# Editing a minibinder against a Burkholderia DUF2441 domain-containing protein

Target, a DUF2441 domain-containing protein from Burkholderia: MAATYFHVCPIPLEEGSVICPGNFGRVINQYRPRDLGTLASRELSFEIVRLQHFPARPSRLTSIFLLPTVAHATVYRHQYAFSSLIYEVEPIDEKEVFNGDMSLITTLFPTEFTPAIPFMMDLARQYWTGLGEIQQTSELLTEAAVRIVRRLDIPDLIVGAPGATGS

Starting minibinder: MRFDVELSDDAREIADILRQGGTATVYADARGDYYVDVYRDGERVANYFLSADDFDNLDLFLLNMR

The two are predicted to dock like this:
Amino acid sequence: MAATYFHVCPIPLEEGSVICPGNFGRVINQYRPRDLGTLASRELSFEIVRLQHFPARPSRLTSIFLLPTVAHATVYRHQYAFSSLIYEVEPIDEKEVFNGDMSLITTLFPTEFTPAIPFMMDLARQYWTGLGEIQQTSELLTEAAVRIVRRLDIPDLIVGAPGATGS
Amino acid sequence: MRFDVELSDDAREIADILRQGGTATVYADARGDYYVDVYRDGERVANYFLSADDFDNLDLFLLNMR
């Protein structure tokens, strides 16, 4: 019996669909010079640290991002993916599922004078250490393709103010 | 992050059908390219082949529409 996880996606997909990993990284690869910013430099810093110190971990640039529970997926949709759908999914091959701390994913610096690269690389070292147990801030990375098991009919959370601007 | 999305002709057709209440079955091959069947009212009304990039742009386009 294979483990299942949850995926947030705006496309109305039928059960049995198979989606490949790497969406986030392919979007980043389309950035033009005018699109570069702290997000791109963050992701490059994270990938450099992974390659240097944690090469066995799945890359954020080639992975699909999953959530460990319905509750995680519902919170993620509310914060980052308004109006998206929540799917139960299963990986279709045997690859690592890495448990990362999404709270370390930021484009905000302590001050405008903070040297960006050392700051981001320090966050990356913490991130790639990984979480031992599932936490509220968990995000899961895998380089496996996933199959849509079913769509969940979870209503949007109304509690709280509309989310802050996305980064 | 804001990223302007340009859809291929096929991805735009898919998006139009999905916006009208359609659904899709997608099958990623080993290279990450997609075979897409599009349904409306329970019937397949079209099929397409999308590169991984075309699929990702469709995904992002739909996210930005909402």

All structures and binding effects described here were predicted by computation, and none was measured.

## Step 1: Val26Gln and Asp59Ile

With Val26Gln and Asp59Ile in the binder, predicted affinity was far lower than for the starting design. Val26, in the binder's first strand, had rested against target Leu13 while its backbone hydrogen-bonded to target Ser17 and Val18. Asp59, in the second helix, had lain against target Pro10 and Ile11. The variant could not be placed reliably on the target, so its contacts were unknown, and both edits were dropped.

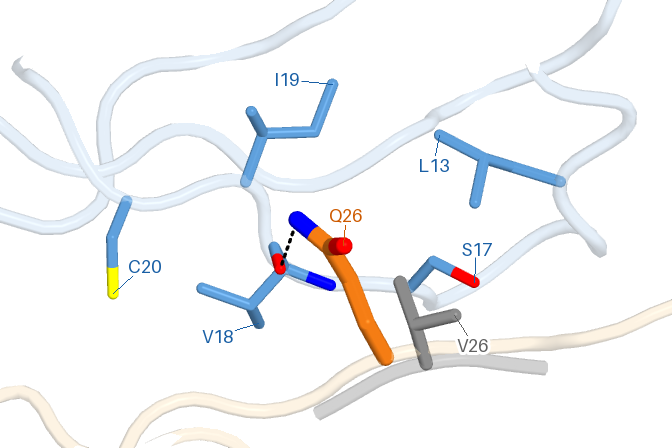
Val26Gln is shown with target Leu13, Ser17, Val18, Ile19 and Cys20, with the old side chain gray, the new one orange and the target's residues blue. Only one of the repeated predictions is pictured each time, with dashes for its possible hydrogen bonds; the discussion ignores those that don't recur across predictions.

## Step 2: Asn64Gln and Met65Glu

Asn64Gln and Met65Glu together were expected to enhance affinity, and both were carried forward. These binder positions, at the end of the second helix and in the following loop, made no persistent contact with the target before or after. Elsewhere, binder Leu58 lost its contact with target Ile11. The contacts did not explain the gain, although glutamate generally suits a solvent-exposed site better than methionine does.

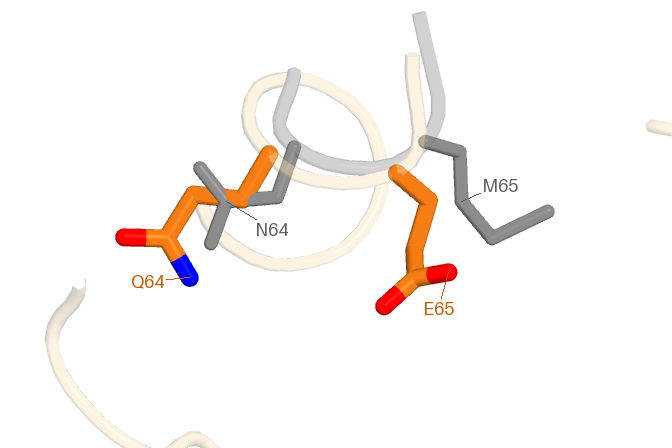
Asn64Gln and Met65Glu are shown with no target residue near enough to draw.

## Step 3: Gly32Ala and Arg66Gln

Gly32Ala with Arg66Gln gave much lower predicted affinity than the best design so far, and the pair was discarded. Gly32, in the binder's second strand, had grazed target Cys20, and the terminal Arg66 had leaned on target Ser83. No dependable binding arrangement emerged. An added methyl group may have crowded position 32, but its effect could not be separated from the loss of arginine.

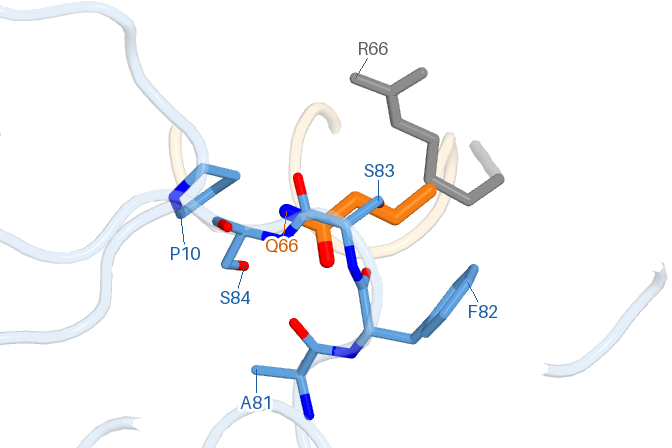
Arg66Gln is overlaid on the earlier design's pose, near target Pro10 and Ala81 to Ser84.

## Step 4: Phe55Lys and Arg66Ser

Phe55Lys and Arg66Ser were expected to reduce affinity greatly and were not kept. Phe55, on the binder's second helix, had covered target Ile11 and Ile19, while binder Arg66 had met target Ser83. The new contacts were uncertain. Burying a charge against isoleucines is usually costly, which made lysine a plausible cause, though serine may have contributed.

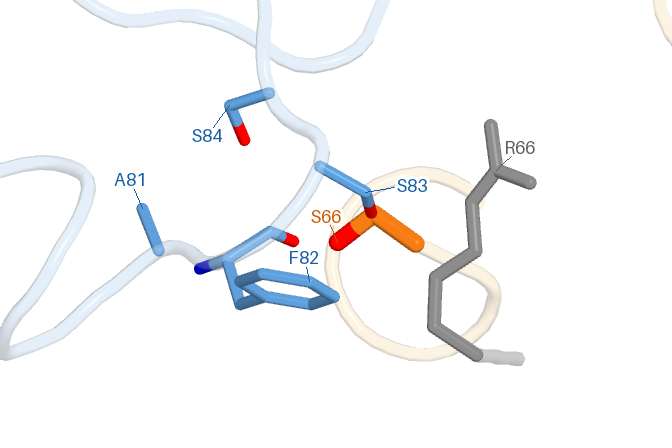
Arg66Ser is overlaid on the earlier design's pose, beside target Ala81 to Ser84.

## Step 5: Val26Ala and Phe55Glu

Predicted affinity was far lower after Val26Ala and Phe55Glu, so neither was retained. The model offered no trustworthy complex. Alanine would offer target Leu13 less surface than valine had, and glutamate would put a charge where the phenyl ring had met target Ile11 and Ile19. Either edit could have weakened hydrophobic packing.

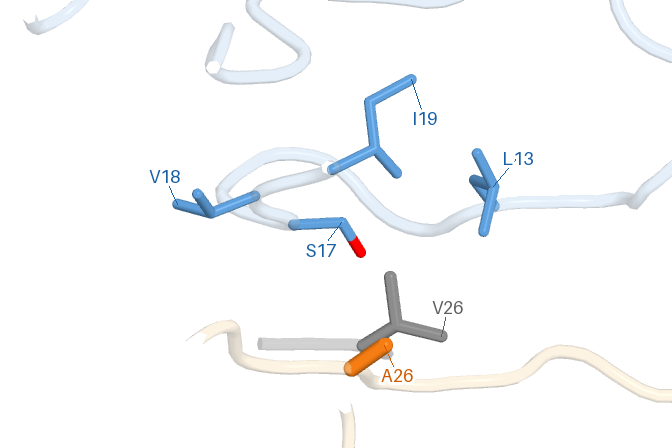
Val26Ala is superimposed on the earlier design's pose, with target Leu13, Ser17, Val18 and Ile19.

## Step 6: Phe3Trp and Thr23Asn

The variant carrying Phe3Trp and Thr23Asn had much lower predicted affinity and was set aside. Binder Phe3, in a loop, had touched target Tyr31. Thr23, in the first strand, had fitted against target Pro12 and Glu14 and hydrogen-bonded to the latter. With the variant's position unresolved, both the bulk of tryptophan and the loss of strand-favoring threonine remained possible causes.

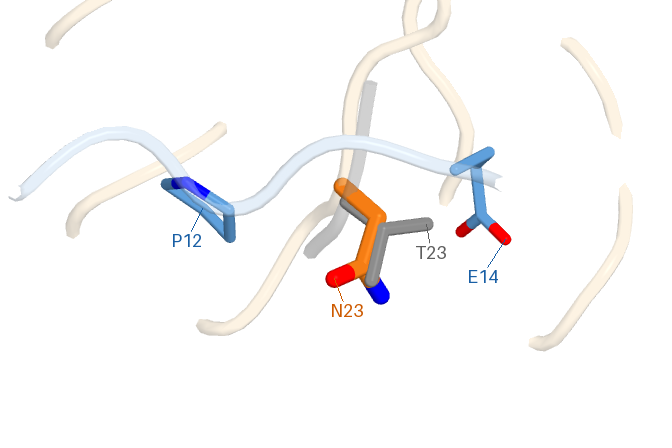
The binder's Thr23Asn is shown beside target Pro12 and Glu14.

## Step 7: Asp4Tyr and Asn47Asp

Predicted affinity was higher with Asp4Tyr and Asn47Asp, and this variant became the best design so far. In the binder's opening loop, Asp4 had only brushed target Arg32, whereas Tyr4 settled against it. An aromatic ring can lie along arginine's long side chain and flat charged group, which may have helped. Position 47, in the third strand, had no lasting target contact in either form, but a contribution from it could not be excluded.

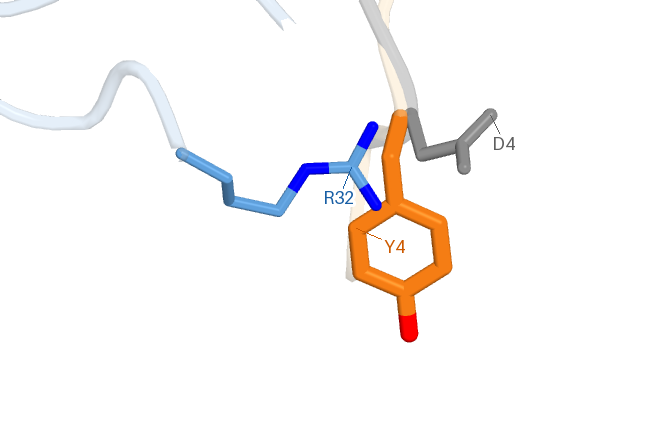
Asp4Tyr is shown with target Arg32.

## Step 8: Tyr27Phe and Ala52Leu

Tyr27Phe and Ala52Leu were expected to reduce affinity sharply and were dropped. In the binder's first strand, Tyr27 had rested on target Val18, but Phe27 only skimmed target Gly16 and Val18. In the second helix, Leu52 kept alanine's contact with target Arg26 and also reached target Cys20, and Leu58 regained target Ile11.

Meanwhile, binder Ala28 lost its backbone hydrogen bond to target Val18 and its packing with target Ile19 and Cys20. The helix may thus have gained contacts at the expense of the strand's fit, though neither edit was tested alone.

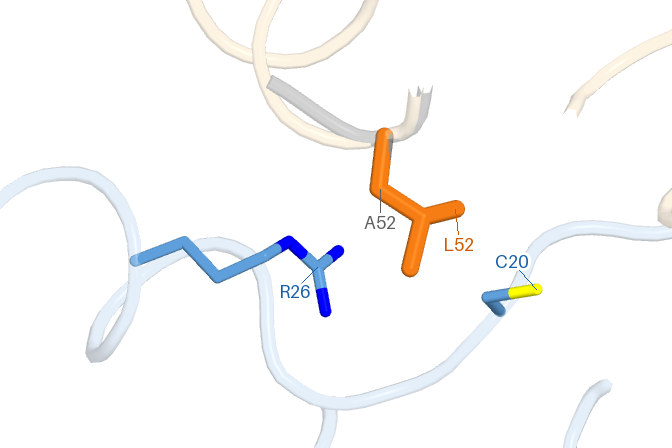
Ala52Leu is shown with target Cys20 and Arg26.

## Step 9: Gly22Val and Arg66Leu

Combining Gly22Val with Arg66Leu left predicted affinity far lower, and the best design so far stood. Both binder loop residues had made only glancing contacts, Gly22 with target Pro12 and Arg66 with target Phe82 and Ser83. These explained little, and the variant had no reliable placement. Valine may have resisted a loop shape that glycine allowed.

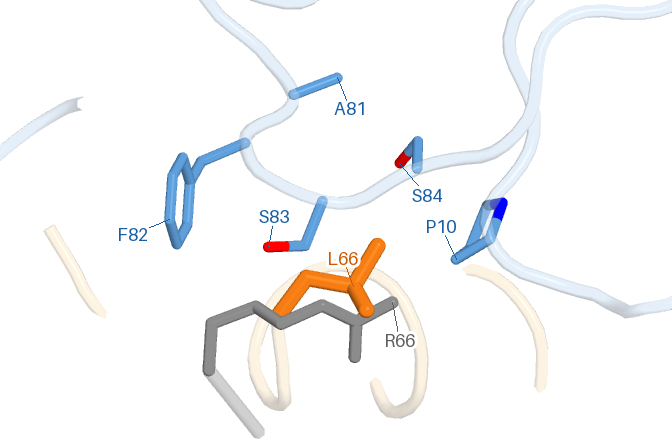
Arg66Leu is overlaid on the earlier design's pose, near target Pro10 and Ala81 to Ser84.

## Step 10: Leu18Pro and Asp59Glu

A large reduction in affinity was expected from Leu18Pro and Asp59Glu, and neither was kept. Leu18, in the binder's first helix, had pressed against target Pro12, and binder Asp59 against target Pro10 and Ile11. How the variant would sit was unclear. Proline lacks the backbone NH that a helix uses and may have distorted this one, while the longer glutamate may also have fitted poorly.

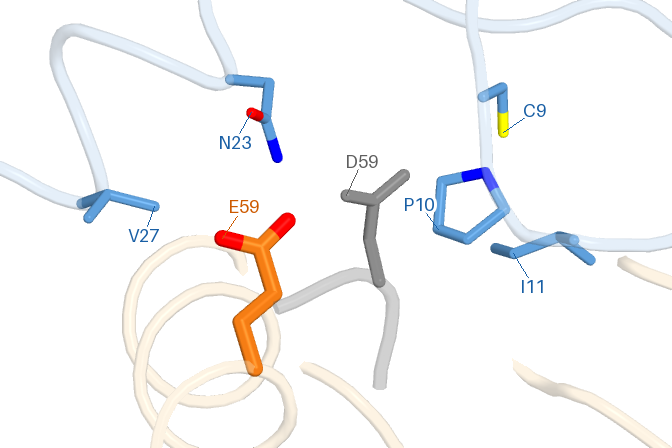
Asp59Glu is superimposed on the earlier design's pose, with target Cys9, Pro10, Ile11, Asn23 and Val27.

## Step 11: Asp59Met

Asp59Met alone gave far lower predicted affinity and was discarded. Methionine preserved the contacts with target Pro10 and Ile11 and added target Cys9. Binder Leu63 gained target Pro10, while binder Phe55 lost target Ile19. These shifts did not clearly explain so large a drop, but the result suggested that position 59 preferred short, polar aspartate despite its nonpolar neighbors.

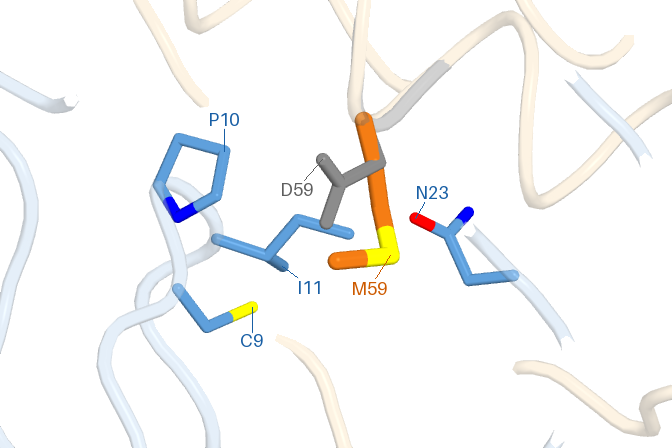
Asp59Met is shown with target Cys9, Pro10, Ile11 and Asn23.

## Step 12: Thr23Tyr

The single edit Thr23Tyr was expected to reduce affinity greatly and was not retained. Binder Thr23 had combined packing against target Pro12 and Glu14 with a hydrogen bond to that glutamate. The tyrosine variant yielded no credible bound arrangement. Tyrosine also has a hydroxyl, but probably held it too far from the backbone to serve the same role.

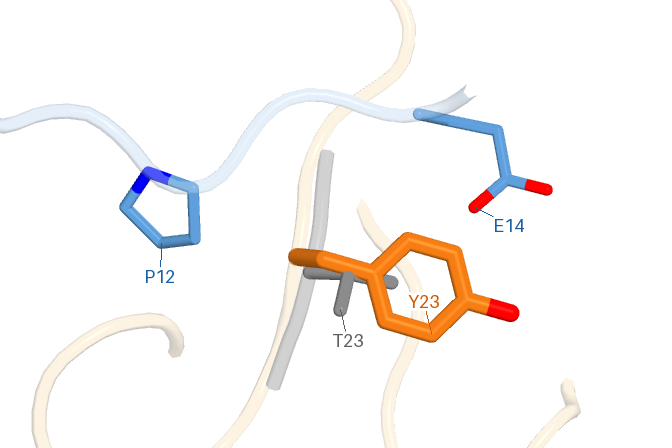
Thr23Tyr is shown beside target Pro12 and Glu14.

## Step 13: Ala28Pro

The single edit Ala28Pro was expected to enhance affinity and joined the best design so far. Ala28, in the binder's first strand, had touched target Val18, Ile19 and Cys20 and shared a backbone hydrogen bond with Val18. Proline stayed against Val18 and Cys20 but gave up the hydrogen bond and the Ile19 contact. Its ring may have compensated by fixing the backbone in a suitable shape.

Binder Phe55 also lost target Ile19, so that same loss was unlikely to explain step 11 by itself.

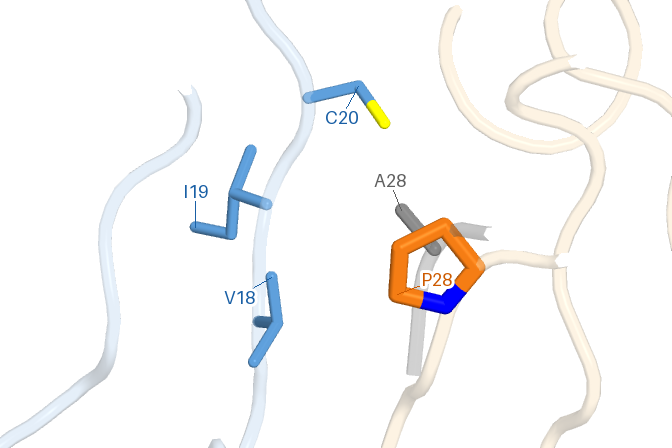
Ala28Pro is shown with target Val18, Ile19 and Cys20.

## Step 14: Val26Gln and Asp59Ile

When Val26Gln and Asp59Ile were made again, now on the best design so far, predicted affinity was much lower and both were dropped. Binder Val26 had still engaged target Leu13, Ser17 and Val18, and binder Asp59 target Pro10 and Ile11. As in step 1, the variant could not be positioned with confidence, so the intervening edits had not made the pair tolerable.

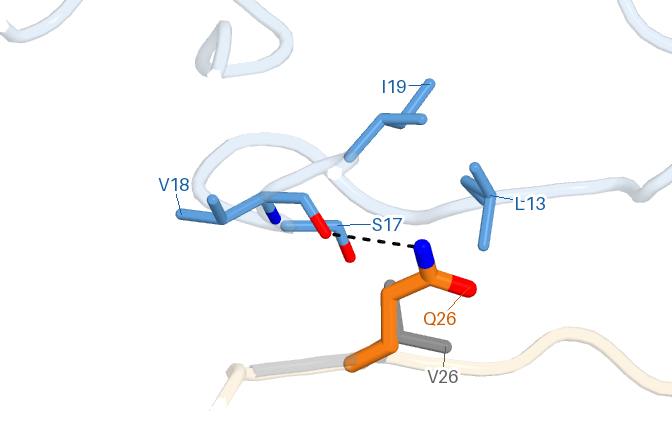
Val26Gln is shown with target Leu13, Ser17, Val18 and Ile19.

## Step 15: Thr25Tyr and Asp53Gly

Thr25Tyr and Asp53Gly brought far lower predicted affinity and were set aside. In the binder's first strand, Thr25 had lightly touched target Glu14 and Ser17, as Asp53 in the second helix had target Arg26 and Gln30. Such faint contacts did not explain the loss, and the new ones were uncertain. Tyrosine may have crowded the strand, or glycine may have loosened the helix.

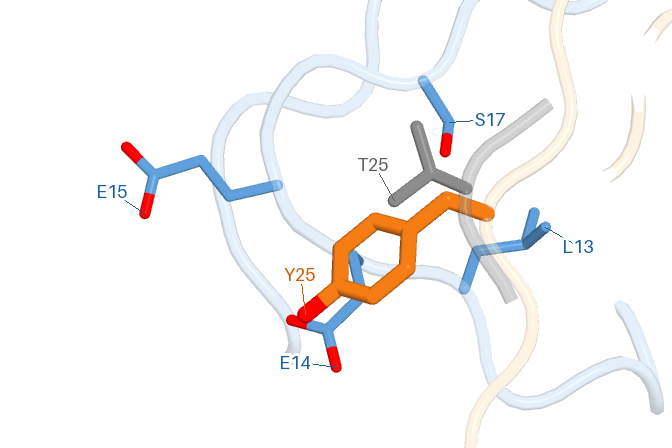
Thr25Tyr is overlaid on the earlier design's pose, with target Leu13, Glu14, Glu15 and Ser17.

## Step 16: Tyr34Arg and Asp59Glu

With Tyr34Arg and Asp59Glu, predicted affinity was much lower, and neither was carried forward. Tyr34, in the binder's second strand, had lain against target Ile19 and Cys20 and hydrogen-bonded to the Cys20 backbone. Arginine kept only the Cys20 packing and brought a positive charge close to target Arg26.

Binder Glu59 retained target Pro10 and Ile11 and added a hydrogen bond to target Asn23, while binder Leu63 gained target Pro10. Repulsion and the lost tyrosine contacts may have outweighed these additions, although glutamate itself could have been unfavorable.

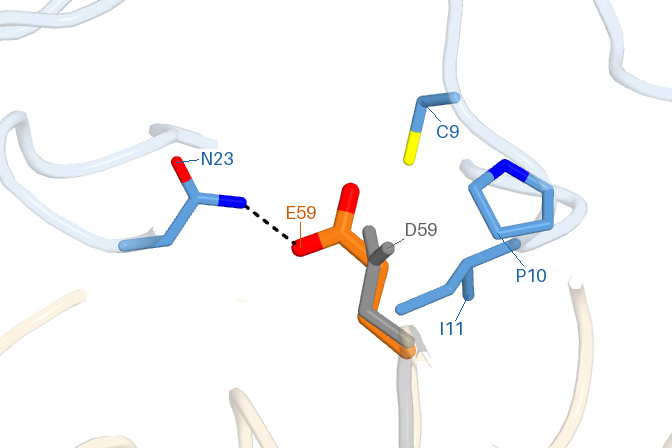
Asp59Glu is shown with target Cys9, Pro10, Ile11 and Asn23.

## The design with Asp4Tyr, Ala28Pro, Asn47Asp, Asn64Gln and Met65Glu

The best design overall came from step 13, and its predicted affinity was far higher than that of the start. Its interface was modelled with confidence.

Final minibinder: MRFYVELSDDAREIADILRQGGTATVYPDARGDYYVDVYRDGERVADYFLSADDFDNLDLFLLQER

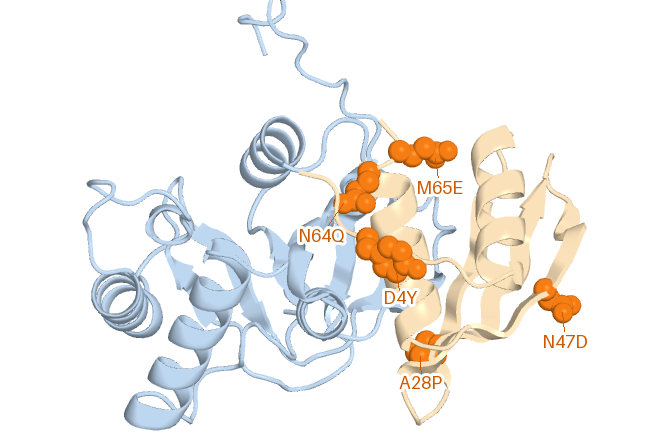
The final complex is shown with the target pale blue, the binder pale orange and the side chains that differ from the start as orange spheres.

## What the predictions favored

The predictions favored a binder strand running along target Pro12 to Cys20, held by backbone hydrogen bonds from binder Ala24 and Val26. Its preferred side chains were a small hydroxyl-bearing threonine at 23 for target Glu14, a branched nonpolar valine at 26 for target Leu13, and proline at 28. Binder Tyr27 and Tyr34 supplied aromatic packing along target Val18 to Cys20, and binder Leu18 covered target Pro12.

On the binder's second helix, the favored design placed nonpolar Phe55 and Leu62 and the short Asp59 against the target's Pro10 and Ile11 patch. Binder Asp56 formed a salt bridge with target Arg26, and Asn57 hydrogen-bonded to target Gln30, though neither was edited. An aromatic residue at binder position 4, facing target Arg32, and polar residues at 47, 64 and 65 were favored, but only as parts of pairs.

The clearest things to avoid were tyrosine at binder position 23 and methionine at 59, each of which alone greatly lowered predicted affinity. Paired edits argued less directly against a charge at 55, a positive residue near target Arg26, and proline or glycine within the helices. Added contacts did not by themselves mean higher predicted affinity.